The starting design is a nanobody directed at a DUF4268 domain-containing protein from Methanosphaera. All structures and outcomes described here are model predictions, and none is an experimental measurement.

Target sequence: MKLSNVKKSLAHLSLKINTQKKHILTQIWIKNNNELFEYLFTNKETIEEELGFELFWRNKENNKSSTIGIRRNIDSIKKDNWDEYIKWHIDMGEKFNKVFTPIIKEFENEHC

Starting nanobody, numbered sequentially rather than by an antibody scheme: QVQLQESGGGLVQPGGSLRLSCAASGFTSPLFGMRWYRQAPGEEREFVAFISWSEITINYADSVKGRFTISRDNGKNTLYLQMNSLKPEDTAVYFCVAKGLIRPESWGQGTQVTVSS

The nanobody sits on a largely helical surface. In CDR2, Ser52, Trp53, Ser54 and Thr57 all hydrogen-bond to target Glu50, while Ile56 rests against target Lys95 and Lys98. Target Glu49 meets binder Phe50 and forms a salt bridge with binder Arg35. In CDR1, Ser29 and Leu31 reach the target helix bearing Pro102, Ile103 and Glu106. In CDR3, Leu101 and Ile102 together cover target Thr42, Asn43 and Thr46.

## Design 1

Gly33→Glu in CDR1 with Leu101→Tyr in CDR3 ranks lower than the start. Glu33 finds no steady partner, while Tyr101 hydrogen-bonds to target Glu45 but leaves Asn43 and Ile103. The pose shifts and binder Arg35 loses its salt bridge. An added carboxylate may be unwelcome beside this acidic helix.

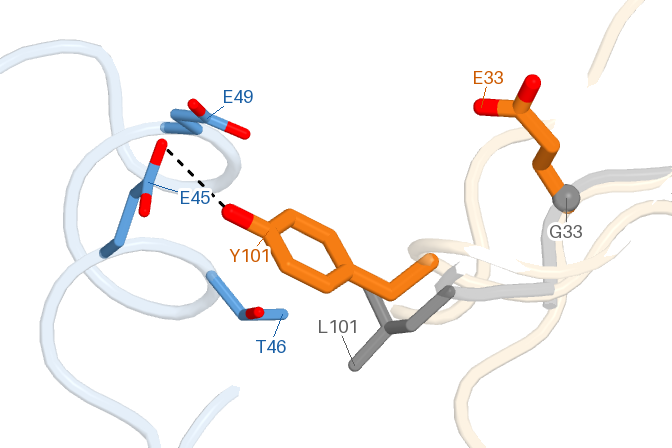
Gly33→Glu and Leu101→Tyr near target Glu45, Thr46 and Glu49, with the old binder laid onto the new pose (old side chains gray, new orange, target blue). The close-ups each come from a single predicted structure, whose polar contacts are dashed; the text counts only contacts that most of the models share.

## Design 2

With Ser52→Val and Ser54→Val in CDR2, the design ranks far lower. Both serines hydrogen-bond to target Glu50, whereas the variant cannot be placed reliably. Valine adds bulk and lacks a hydroxyl, and either feature could disturb the fit around that carboxylate.

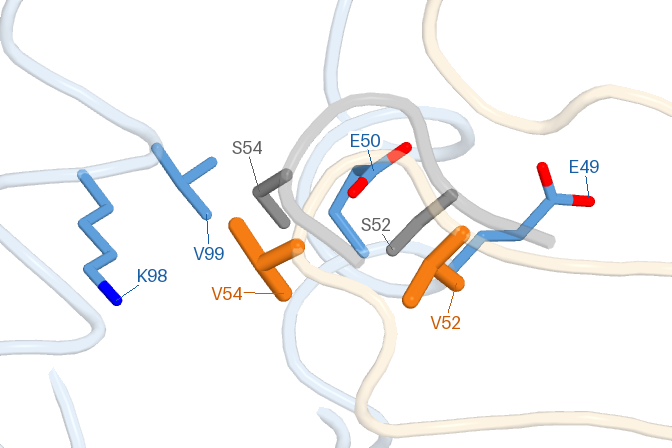
Ser52→Val and Ser54→Val with target Glu49, Glu50, Lys98 and Val99.

## Design 3

Pairing Ser29→Ala with Ser52→Thr gives a lower rank. Ala29 and Thr52 still touch target Glu106 and Glu50, respectively, but neither keeps its hydrogen bond, and binder Leu31 loses some packing. New backbone hydrogen bonds at target Glu50 apparently do not compensate.

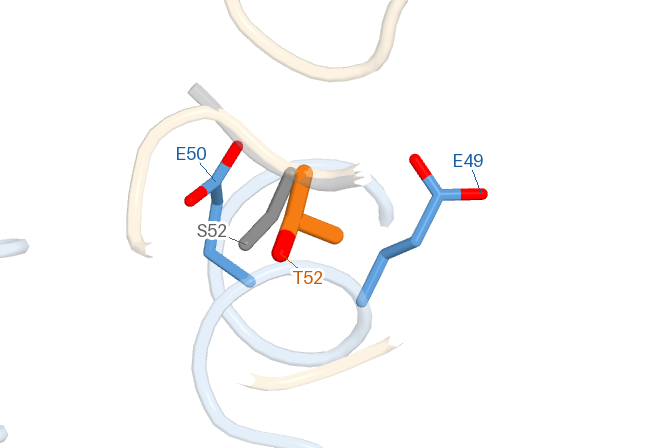
Ser52→Thr beside target Glu49 and Glu50.

## Design 4

Ser52→Arg alone ranks far lower. Arginine could in principle pair with target Glu50, the serine's partner, yet no dependable pose emerges. Space probably matters more here than complementary charge.

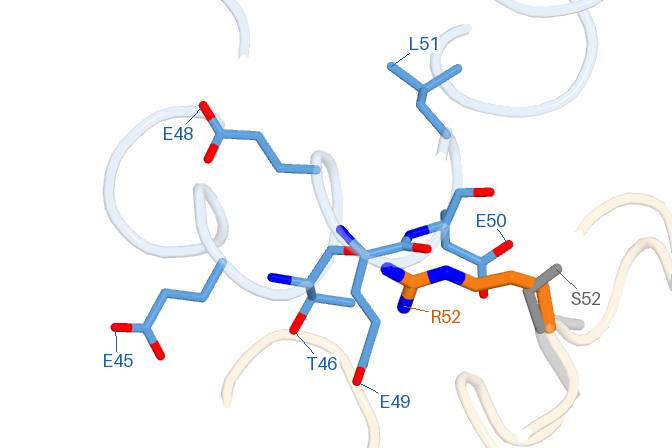
Ser52→Arg, laid onto the earlier pose, near target Thr46, Glu49 and Glu50.

## Design 5

The CDR2 changes Phe50→Tyr and Ser52→Asn also rank far lower. The original residues lie against target Glu49 and Glu50, and with both enlarged the placement becomes uncertain. Crowding is plausible, though neither change can be singled out.

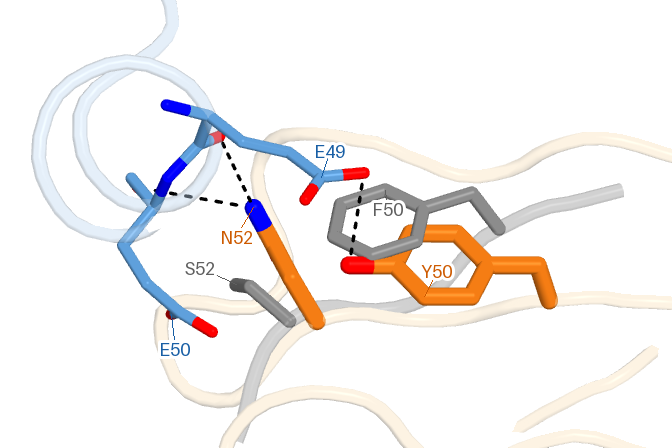
Phe50→Tyr and Ser52→Asn with target Glu49 and Glu50.

## Design 6

A far lower rank follows Gly33→Ala with Ser54→Asp. The complex is too uncertain for new contacts to be read. Aspartate puts a negative charge where serine hydrogen-bonds to target Glu50, so repulsion may contribute.

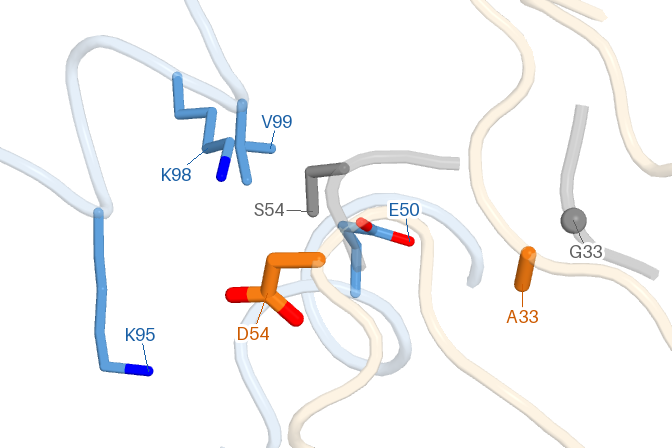
Gly33→Ala and Ser54→Asp with target Glu50, Lys95, Lys98 and Val99.

## Design 7

Ser29→Thr ranks about level with the start, which remains the working design. The hydrogen bond to target Glu106 fades to a glancing contact, and binder Leu31 also leaves that glutamate. These contacts therefore seem to contribute little.

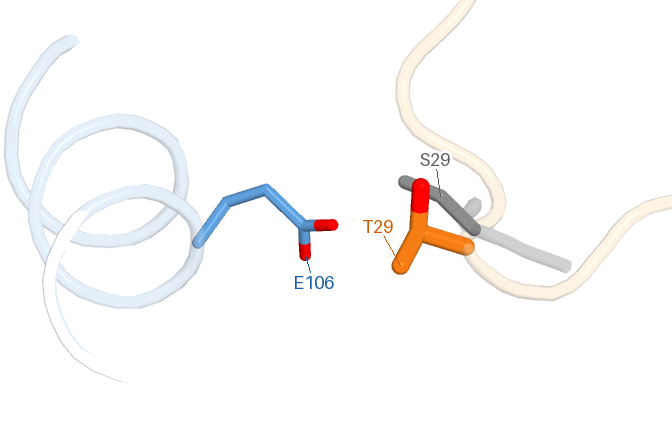
Ser29→Thr beside target Glu106.

## Design 8

Trp53→Phe in CDR2 ranks higher and becomes the working design. Phe53 keeps the backbone hydrogen bond to target Glu50 and the packing against Glu50 and Val99. It gives up the indole hydrogen bond and contact with target Lys98 and Pro102, but reaches Ile103. The smaller, nonpolar ring may fit this hydrophobic patch better.

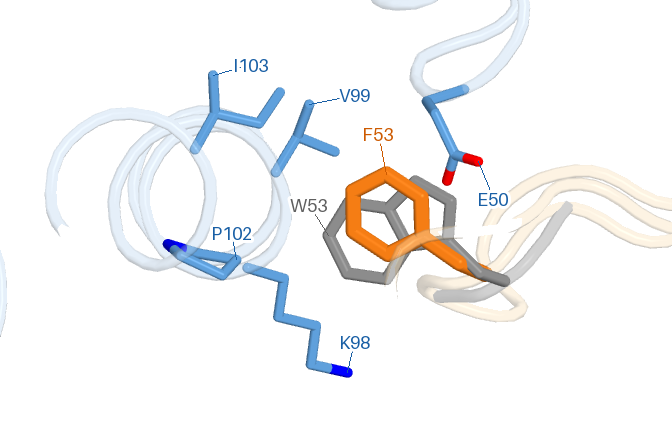
Trp53→Phe among target Glu50, Lys98, Val99, Pro102 and Ile103.

## Design 9

Phe50→Lys with Ser52→Asn ranks far lower than the working design. Although lysine offers a charge complementary to target Glu49, the nanobody has no well-defined placement. Lost aromatic packing, crowding at binder position 52, or both could be responsible.

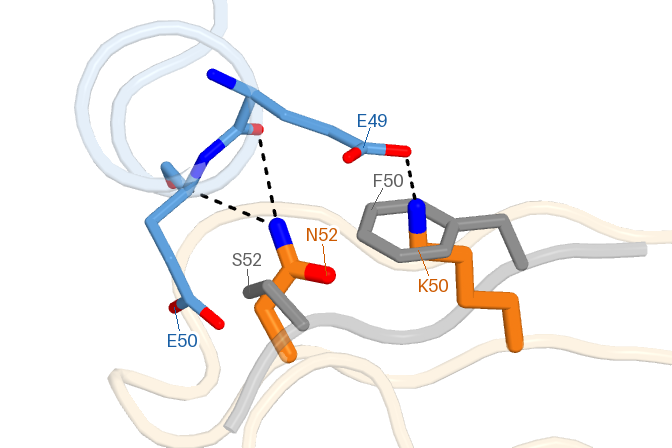
Phe50→Lys and Ser52→Asn with target Glu49 and Glu50.

## Design 10

Combining Phe50→Trp and Ile56→Val in CDR2 puts the design far lower. Trp50 still meets target Glu49, and Val56 keeps target Lys95 and Lys98 while adding Leu51. Binder Ile102 loses its backbone hydrogen bond to target Asn43, but the contacts hardly explain so large a drop.

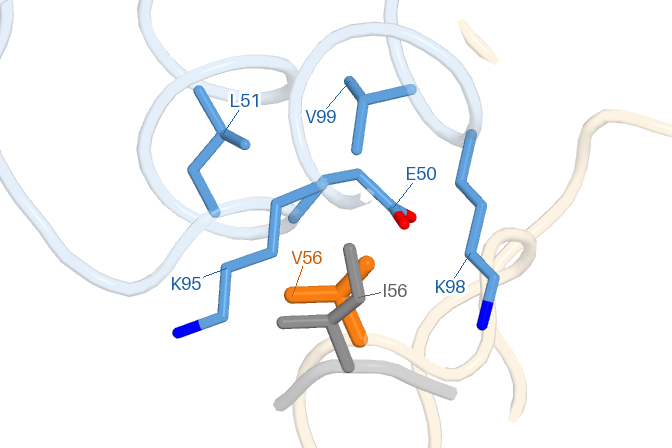
Ile56→Val near target Leu51, Lys95 and Lys98.

## Design 11

The design carrying Phe50→Thr and Ile56→Asp ranks far lower. Aspartate might pair with target Lys95 or Lys98, but no trustworthy pose results. Both changes remove nonpolar surface, which may be needed against the carbon stems of the target's charged side chains.

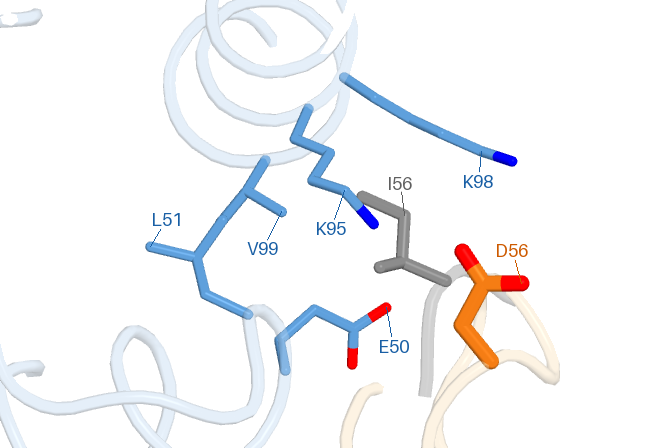
Ile56→Asp near target Leu51, Lys95 and Lys98.

## Design 12

Gly33→Pro with Ser52→Ala ranks higher, and both are carried forward. Pro33 rests on target Thr46, where glycine has no steady contact. Ala52 stays against target Glu50 without the serine's hydrogen bond, suggesting that smallness matters more here than the hydroxyl. The gain cannot be assigned to either change alone.

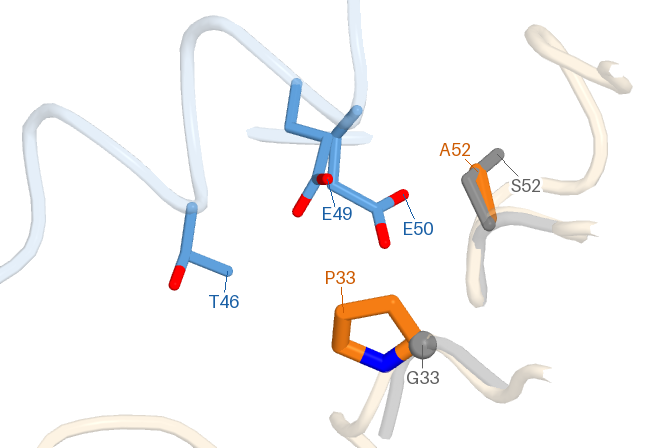
Gly33→Pro and Ser52→Ala with target Thr46, Glu49 and Glu50.

## Design 13

Together, Arg35→Lys and Ile56→Glu rank far lower. Lys35 preserves the salt bridge to target Glu49, and Glu56 trades packing against target Lys95 and Lys98 for a salt bridge to Lys98. Meanwhile CDR1 contacts with target Pro102 and Glu106 are rearranged or lost. The new charge pair seems a poor substitute for that packing.

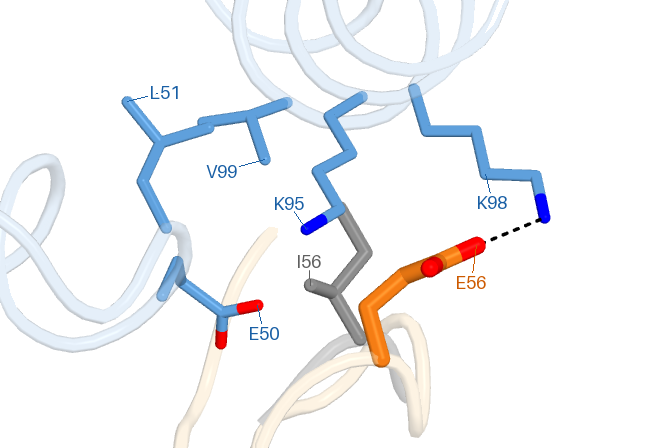
Ile56→Glu near target Lys95, Lys98 and Val99.

## Design 14

The rank is far lower with Phe50→Arg and Phe53→Lys. Arg50 adds a salt bridge to target Glu49. Lys53 keeps only the backbone hydrogen bond to target Glu50, losing the ring's packing against Glu50 and Ile103, and binder Leu31 leaves target Pro102 and Ile103. Uncovering this hydrophobic patch probably outweighs the added attraction.

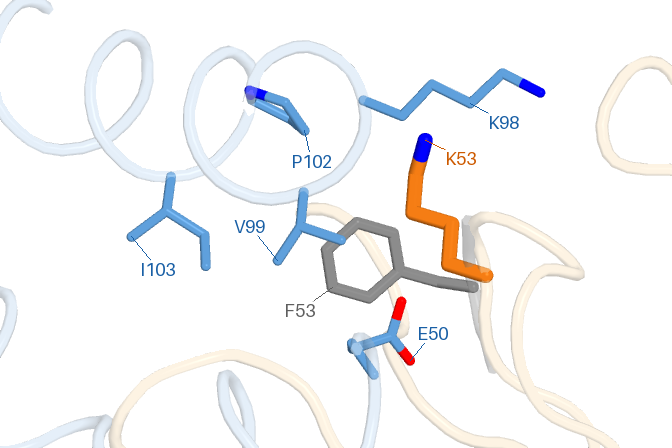
Phe53→Lys among target Glu50, Val99, Pro102 and Ile103.

## Design 15

Ile56→Val with Gly100→Pro in CDR3 ranks higher, and both join the working design. Val56 meets the same target lysines as isoleucine, and Pro100, like glycine, makes no steady contact. Binder Ser54 gains contact with target Val99, while CDR3 sheds some packing. The contacts offer no clear explanation, although proline may usefully stiffen the loop.

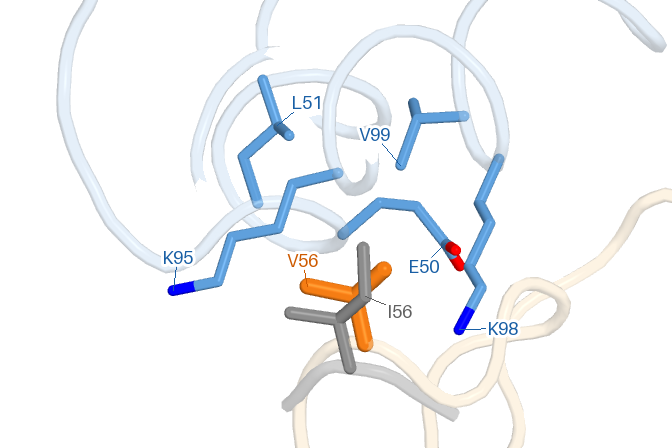
Ile56→Val near target Lys95, Lys98 and Val99.

## Design 16

Phe53→Leu with Leu101→Met ranks far lower. Both original residues touch target Ile103, and the variant yields no reliable arrangement. Since the replacements are also hydrophobic, shape appears to matter at one or both sites.

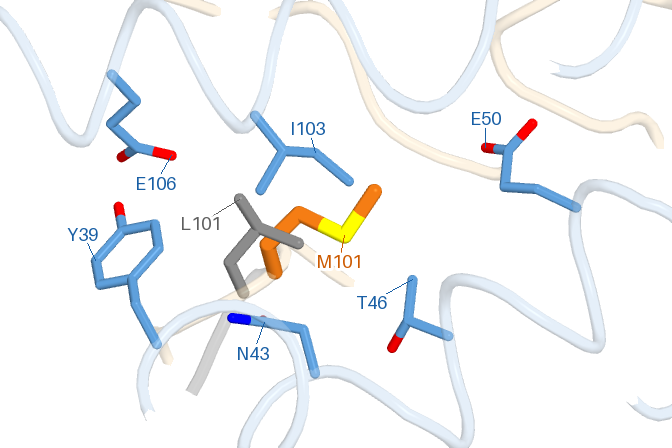
Leu101→Met near target Asn43, Thr46 and Ile103.

## Design 17

The reversal Val56→Ile leaves the rank essentially unchanged, and the working design keeps valine. Either side chain lies against target Lys95 and Lys98, though with isoleucine binder Ser54 loses target Val99. This near equivalence points to Pro100 as the likelier source of the gain in design 15, and to Trp50 for the drop in design 10.

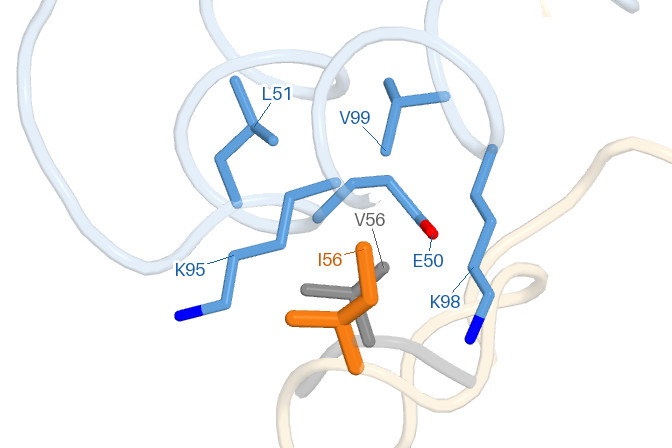
Val56→Ile near target Lys95, Lys98 and Val99.

## The final design and the target's preferences

Design 15 is the best overall and ranks far higher than the start. It carries Gly33→Pro, Ser52→Ala, Trp53→Phe, Ile56→Val and Gly100→Pro.

Final sequence: QVQLQESGGGLVQPGGSLRLSCAASGFTSPLFPMRWYRQAPGEEREFVAFIAFSEVTINYADSVKGRFTISRDNGKNTLYLQMNSLKPEDTAVYFCVAKPLIRPESWGQGTQVTVSS

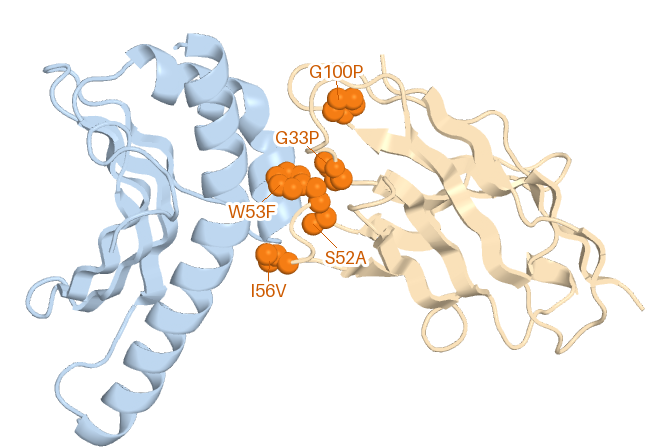
The final complex, with the target pale blue, the binder pale orange and side chains that differ from the start as orange spheres.

The predictions favor a CDR2 that fits closely around target Glu50. This means a small residue at binder position 52, phenylalanine at 53 reaching target Ile103, and hydrogen bonds from Ser54 and Thr57. Valine or isoleucine suits position 56, against target Lys95 and Lys98. Binder Phe50 and Arg35 are best retained at target Glu49, although each is only ever replaced alongside another change.

Around this core, the favored design keeps binder Leu31 and Leu101 against target Ile103, and the backbone of binder Ile102 bonded to target Asn43. It has prolines at binder positions 33 and 100, while position 29 accepts serine or threonine.

The predictions disfavor residues larger than serine at position 52, and charged residues in place of those that pack. Although the site is rich in glutamate and lysine, every design that adds a charge ranks lower, even when a new salt bridge forms.